Client: The target is an Apple domain-containing protein from Dreissena polymorpha.

Target sequence: MVSMFIRSGVLALLCMAHAATQEQFVFKHVIALSGFRCDASAKSVGVVRSKLMCAGACKRDVGCKAFFHDVTSGECFTYGTVPTSIAGCSVRHGAFFKKPG

Starting nanobody, numbered sequentially along the chain: QVQLQESGGGLVQPGGSLRLSCAASGRTSNLLFIGWFRQAPGKGREFVASIKRSDGSPDYTDSVKGRFTISRDNAKNTMYLQMNNLKPEDTATYYCARHSYVYTGGGPTPVFHWGQGTQVTVSS

Predicted starting complex, target first:
Amino acid sequence: MVSMFIRSGVLALLCMAHAATQEQFVFKHVIALSGFRCDASAKSVGVVRSKLMCAGACKRDVGCKAFFHDVTSGECFTYGTVPTSIAGCSVRHGAFFKKPG
Amino acid sequence: QVQLQESGGGLVQPGGSLRLSCAASGRTSNLLFIGWFRQAPGKGREFVASIKRSDGSPDYTDSVKGRFTISRDNAKNTMYLQMNNLKPEDTATYYCARHSYVYTGGGPTPVFHWGQGTQVTVSS
């Protein structure tokens, strides 16, 4: 009797779909620009503790479209325009992110 | 494992020309571009020229536009940098590079593969 209550599949699956809805990362990783600190249009915000703090600086700057966080120096750079090439960029250890859209 | 081997560096007078070659071997997944970087004494490694994998378009740093030409021979898996009208400011170690990415648990991560470098010296 009890055993027939277990419908395989139905139970296990559900829980997973639920987790996908919230708390997504607001900025999009720009892989082609990652590893580069681009000098044109760069605005130094100073040293911050994490890429999340650098993202916050970009959010607070009305004109900001993108940011780069240098993981070696901790320096945060924000951009009013997203670079379209790596010309004029320096090789740095860090990742480049942009606002969606 | 990707291996990159540069050749063609040397000593030239201002106004002279050199052609650098970069032969690549090994497999590269998720390639973004191939290119040339240079490093002068006491300075960081700087972008010179690249070819995007996606559409084959070239790109150059401003100081070399009109003087340098990047090209590739896909059959030989070789990239070239033709350097004309060389100036003392072009003196540096030139590195061939491949920019790609790999997936780690946290998403895509950039990866660079570098050659050992070839010296270009422009001196009167």

Consultant: Every structure and binding effect discussed here is a computed prediction, not a laboratory measurement.

Client: Does His99Trp hurt the binder's binding?

Consultant: Yes, it is predicted to hurt. In CDR3, His99 rests against the target's Ala32 and Phe36 and hydrogen-bonds to its Ser34 backbone. With tryptophan, no reliable pose emerges, perhaps because the larger ring cannot make that bond in this arrangement.

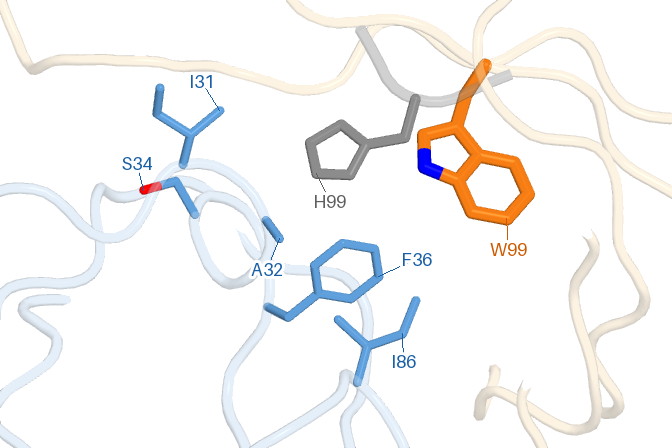
His99Trp near target Ala32, Ser34 and Phe36, with the old side chain gray, the new one orange and the target's residues blue. Dashes in these pictures mark polar contacts in a single prediction; a bond that most other predictions lack is treated as absent in the text.

Client: True or false: His99Asn + Tyr101Trp + Phe112Leu would outperform the parent sequence, still the starting one.

Consultant: False, it is predicted to underperform. Besides His99, this alters CDR3's Tyr101, which lies on target Ile31, and Phe112, which covers target Gly35 and Phe36. The variant's placement is uncertain, and no single replacement can be blamed.

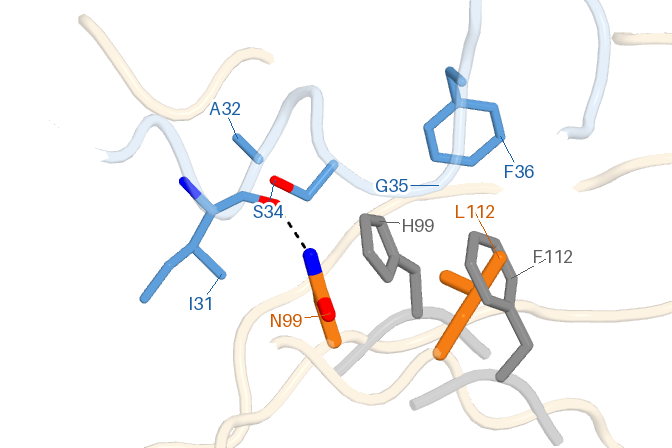
His99Asn and Phe112Leu near target Ala32, Ser34, Gly35 and Phe36.

Client: Tell me plainly whether His99Trp + Gly107Asp + Pro110Ala helps or harms binding.

Consultant: It helps in the prediction, and becomes the parent sequence. Where CDR3's Gly107 had no lasting contact, Asp107 forms a salt bridge with target Lys51, hydrogen-bonds to His29 and packs against Ala95. Trp99 gives up the Ser34 bond and only grazes the target, while Ala110 sits more loosely on Ser34 than proline did.

The pose also shifts. The binder's Leu32 and Phe33 lose their packing, but framework Arg45 and Phe47 pair backbone to backbone with target strand residues Val91 and Cys89, and Thr61 bonds to the target's Gly88 backbone. Trp99 alone fared worse, so its companions seem to matter, though neither is isolated here.

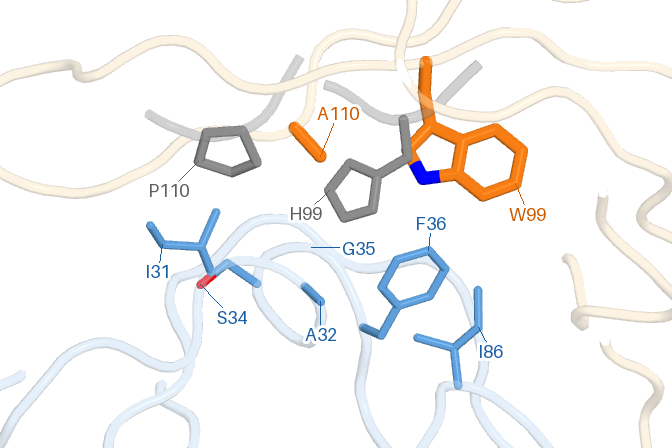
His99Trp and Pro110Ala near target Ser34, Gly35, Phe36 and Ile86.

Client: Imagine a version differing from the parent sequence only by Leu31Ile + Asp59Asn + Tyr103Phe. How would its affinity compare?

Consultant: Its predicted affinity is higher, so all three carry forward. The binder's residue 31, in CDR1, makes no steady contact either way, and CDR2's residue 59 loses its hydrogen bond to target Ser85. In CDR3, Phe103 settles onto target Ile31, which tyrosine only brushed, and Tyr101 gains a bond to that residue's backbone. A ring without a hydroxyl plausibly suits this nonpolar spot, but the credit cannot be divided.

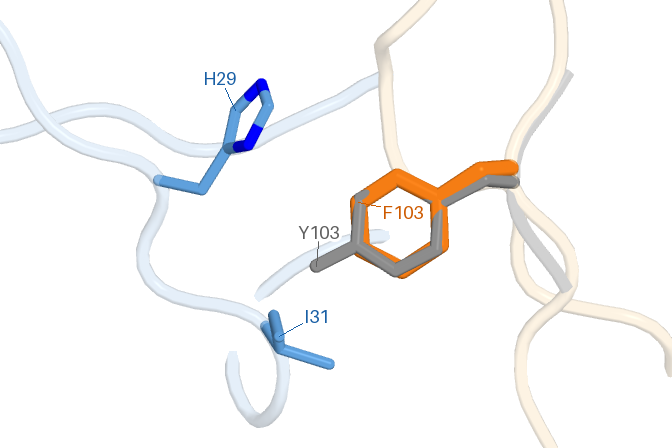
Tyr103Phe beside target His29 and Ile31.

Client: Is Tyr101Arg bad for binding?

Consultant: Yes, predicted binding falls sharply. Tyr101 packs along target Ile31, Ala32 and Ser34 and hydrogen-bonds to their backbone. Arginine yields no convincing complex. It can donate hydrogen bonds too, so the missing aromatic ring is the likelier problem.

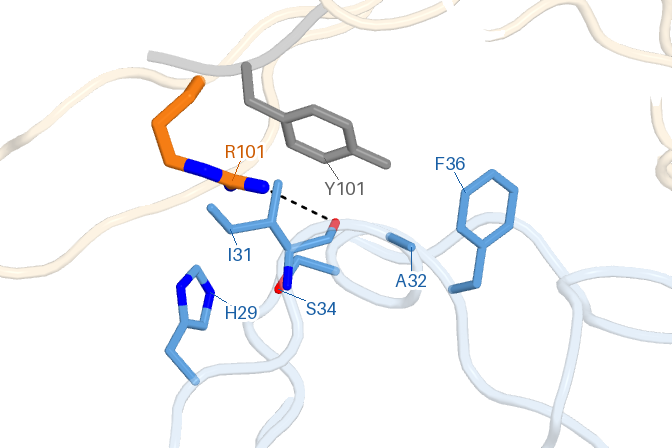
Tyr101Arg beside target Ile31, Ala32 and Ser34.

Client: True or false: Gly106Asp + Pro108Leu + Thr109Tyr would beat the parent sequence.

Consultant: False, it is expected to fall short. In CDR3, Pro108 nestles among target His29, Ile31, Ser34 and Ala95, whereas leucine keeps only Ile31. Residue 106 loses its backbone bond to His29, Asp107 also lets go of His29, Tyr101 loses its Ser34 bond, and Phe103 comes off Ile31. Tyr109 gains packing on target Val71, His93 and Gly94, apparently too little to make up for the disturbed loop.

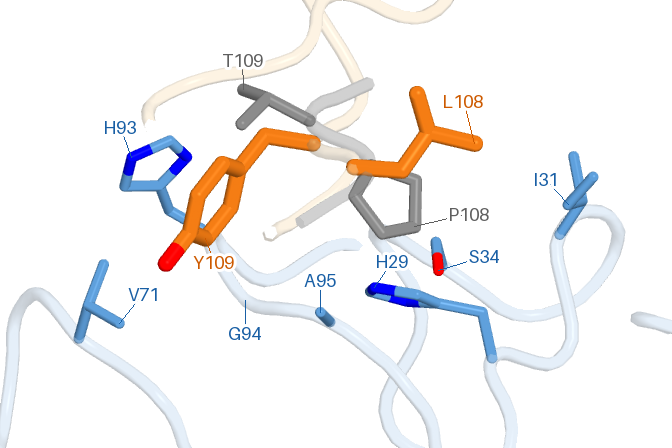
Pro108Leu and Thr109Tyr near target Ile31, Val71, His93 and Gly94.

Client: Plainly, does Asp107Gln help or harm?

Consultant: It harms predicted binding. Glutamine still hydrogen-bonds to target Lys51 and touches Ala95, but the salt bridge and the His29 bond are gone. This suggests that a longer, neutral amide is a poor substitute for the short carboxylate.

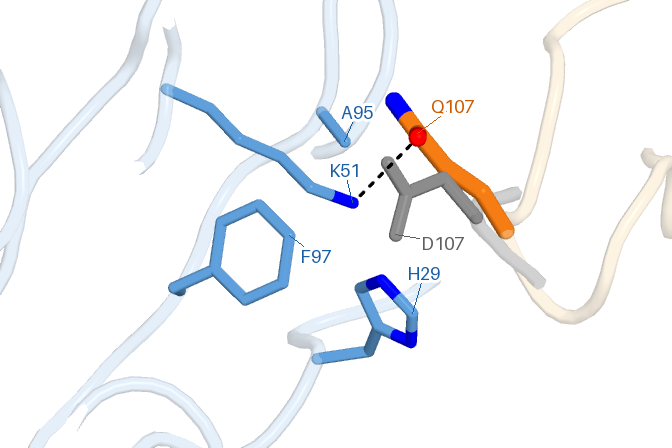
Asp107Gln among target His29, Lys51 and Ala95.

Client: Suppose the only change is Tyr101Trp. How would affinity compare?

Consultant: Predicted affinity is much higher, and this design becomes the parent sequence. Trp101 packs on target Ile31, Ala32 and Ser34 as tyrosine did, keeping the backbone bonds to Ile31 and Ser34 but not Ala32. Those contacts alone don't explain the gain, though the broader indole may cover the patch better. The same replacement appeared in an earlier, poorer design, so its neighbors evidently matter.

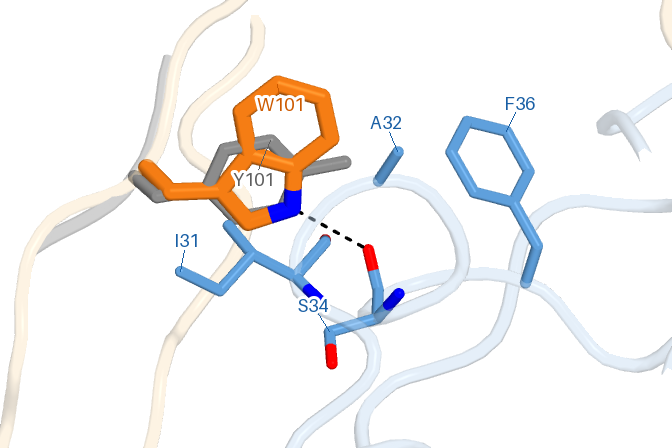
Tyr101Trp beside target Ile31, Ala32 and Ser34.

Client: Does Phe103Tyr + Gly106Asp + Asp107Lys hurt binding?

Consultant: Yes, badly, according to the prediction, which finds no dependable pose. Lys107 would bring a positive charge to target Lys51 in place of the salt bridge. Repulsion is plausible, but the binder's contacts from Phe103 to Ile31 and from Gly106 to His29 are also at stake.

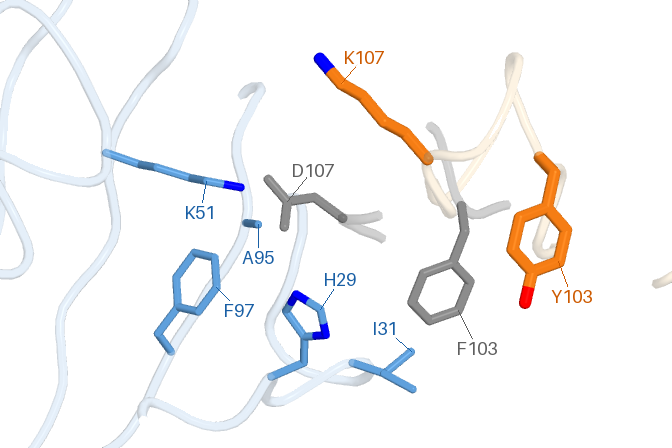
Asp107Lys and Phe103Tyr, overlaid on the parent sequence's pose, near target His29, Ile31 and Lys51.

Client: True or false: Phe103Leu would outperform the parent sequence.

Consultant: False, it is predicted to do far worse. Phenylalanine lies against target Ile31, while leucine makes no consistent contact. Being hydrophobic seems insufficient here, and the reach and flat face of the ring probably count.

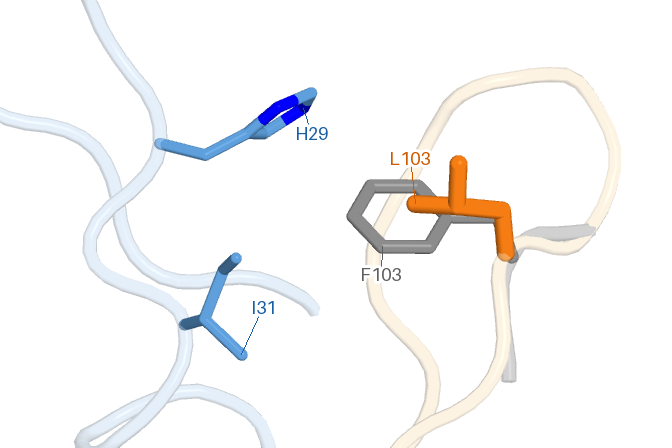
Phe103Leu beside target His29 and Ile31.

Client: Tell me whether Gly106Asn + Pro108Asn + Thr109Asp helps or harms.

Consultant: It greatly harms predicted binding, leaving the docking unresolved. Thr109 has no stable contact to lose, but Gly106 bonds through its backbone to target His29, and Pro108 packs beside it. Glycine permits unusual backbone angles and proline restricts them, so replacing both may undo the loop's shape.

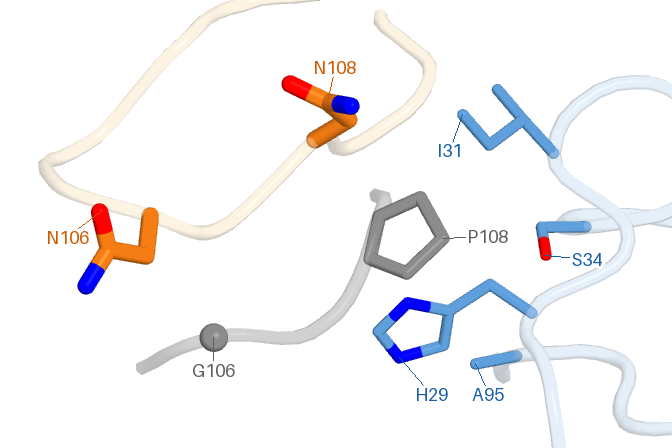
Pro108Asn and Gly106Asn, overlaid on the parent sequence's pose, near target His29, Ile31, Ser34 and Ala95.

Client: Imagine changing the parent sequence only by Asp107Gly. Where would affinity stand?

Consultant: Much lower, by prediction, with no trustworthy pose. Restoring the original glycine removes the side chain that engages target Lys51, His29 and Ala95. As a lone replacement, it is good evidence that Asp107 anchors the modelled interface.

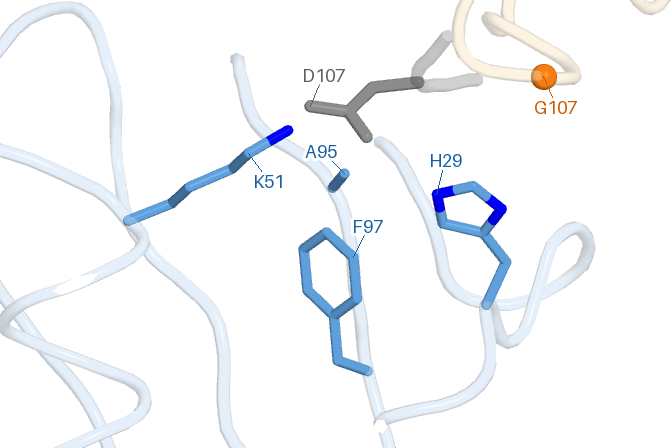
Asp107Gly, overlaid on the parent sequence's pose, near target His29, Lys51 and Ala95.

Client: Does binding suffer with Pro108Thr + Thr109Gly + Phe112Tyr?

Consultant: Yes, the predicted loss is large, and the binder finds no clear placement. Trading away Pro108 and adding a glycine may slacken the loop over target His29 and Ile31. Tyr112 also adds a hydroxyl where phenylalanine meets the target's nonpolar Phe36 and Val91. Either could contribute.

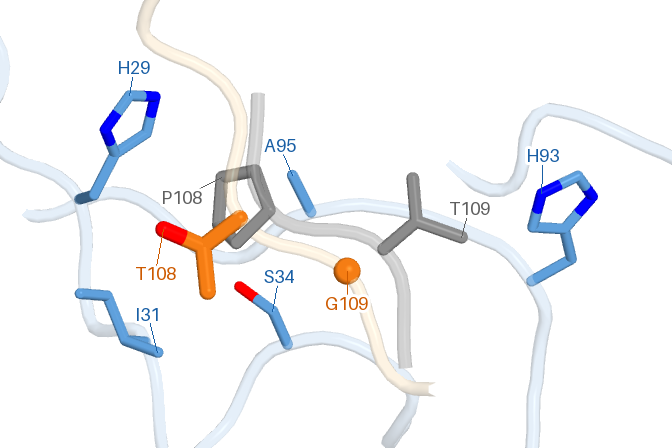
Pro108Thr and Thr109Gly, overlaid on the parent sequence's pose, near target His29, Ile31 and His93.

Client: True or false: Asp107Glu + Ala110Ser + Phe112Leu would do better than the parent sequence.

Consultant: False, it is expected to do much worse, with no credible pose. Glutamate keeps the charge but may be too long to fit between target Lys51 and His29. However, Leu112 also removes the ring on target Phe36 and Val91, and Ser110 alters a light contact with Ser34 and Gly35, so glutamate cannot be judged alone.

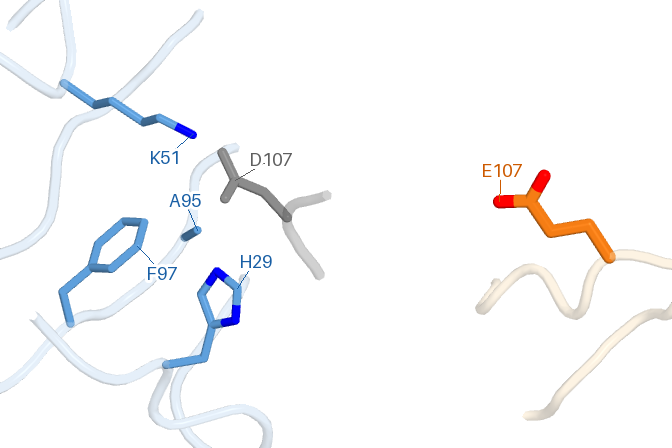
Asp107Glu, overlaid on the parent sequence's pose, near target His29, Lys51 and Ala95.

Client: In plain terms, is Asn59Arg + Phe103Ser + Asp107Arg a help or a harm?

Consultant: A severe harm in the prediction, and no definite complex forms. Asn59 only skims target Ser85 and Ile86, but Ser103 removes the ring from target Ile31, and Arg107 reverses the charge facing Lys51. The single replacements at 103 and 107 suggest that either loss could be costly.

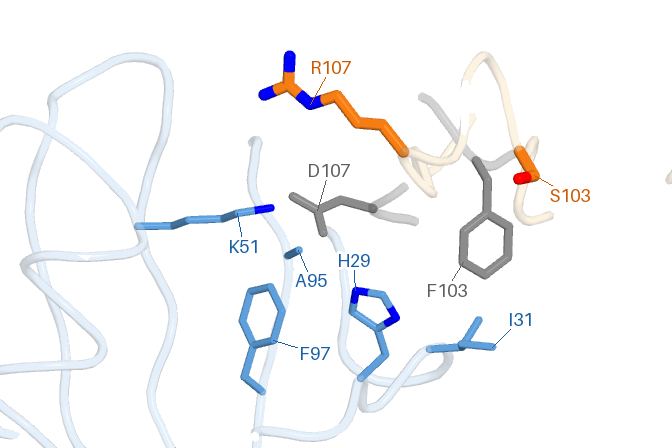
Asp107Arg and Phe103Ser, overlaid on the parent sequence's pose, near target His29, Ile31 and Lys51.

Client: Picture the parent sequence with Asp107Gly + Pro108Glu + Phe112Ala. How would its affinity compare?

Consultant: Predicted affinity is far lower, and the pose is undetermined. Gly107 was already damaging alone, and an acid one position along does not rescue it. The design also gives up the proline on target Ile31 and the ring on Phe36 and Val91.

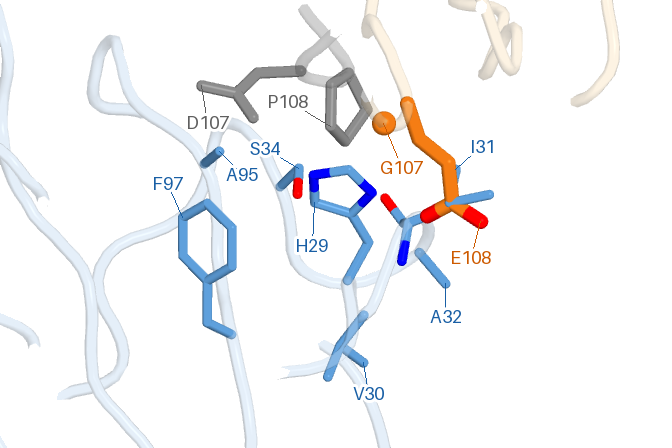
Pro108Glu and Asp107Gly, overlaid on the parent sequence's pose, near target His29, Ile31 and Ala95.

Client: Which design comes out best overall?

Consultant: The one carrying Leu31Ile + Asp59Asn + His99Trp + Tyr101Trp + Tyr103Phe + Gly107Asp + Pro110Ala. It is predicted to bind far better than the start, with a confidently modelled interface.

Final sequence: QVQLQESGGGLVQPGGSLRLSCAASGRTSNILFIGWFRQAPGKGREFVASIKRSDGSPNYTDSVKGRFTISRDNAKNTMYLQMNNLKPEDTATYYCARWSWVFTGGDPTAVFHWGQGTQVTVSS

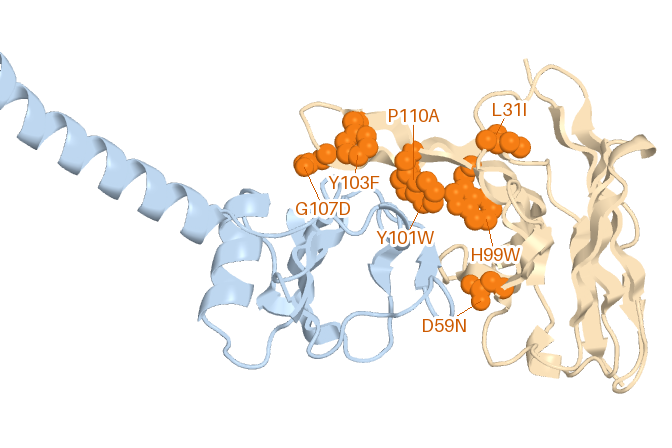
The whole final complex, with the target pale blue, the binder pale orange and side chains that differ from the start as orange spheres.

Client: What does this target want from a binder?

Consultant: The predictions favor a CDR3 that covers the target from His29 to Ser34 and reaches Lys51. Single replacements support tryptophan at binder position 101, phenylalanine at 103 against target Ile31, and aspartate at 107 for Lys51 and His29. Gly106, Pro108 and Phe112 look worth keeping too, though they are only ever changed alongside other residues.

The framework supplies the rest. Its Phe37 and Trp114 join Phe112 on the nonpolar patch formed by target Phe36 and Val91, Phe47 lies on target Ile86 and Ala87, and Arg45, Phe47 and Thr61 bond to the target's backbone between Gly88 and Val91.

The predictions argue against arginine at 101, smaller nonaromatic side chains at 103, a neutral or positive residue at 107, and gaining peripheral contacts at the expense of the fit around Pro108.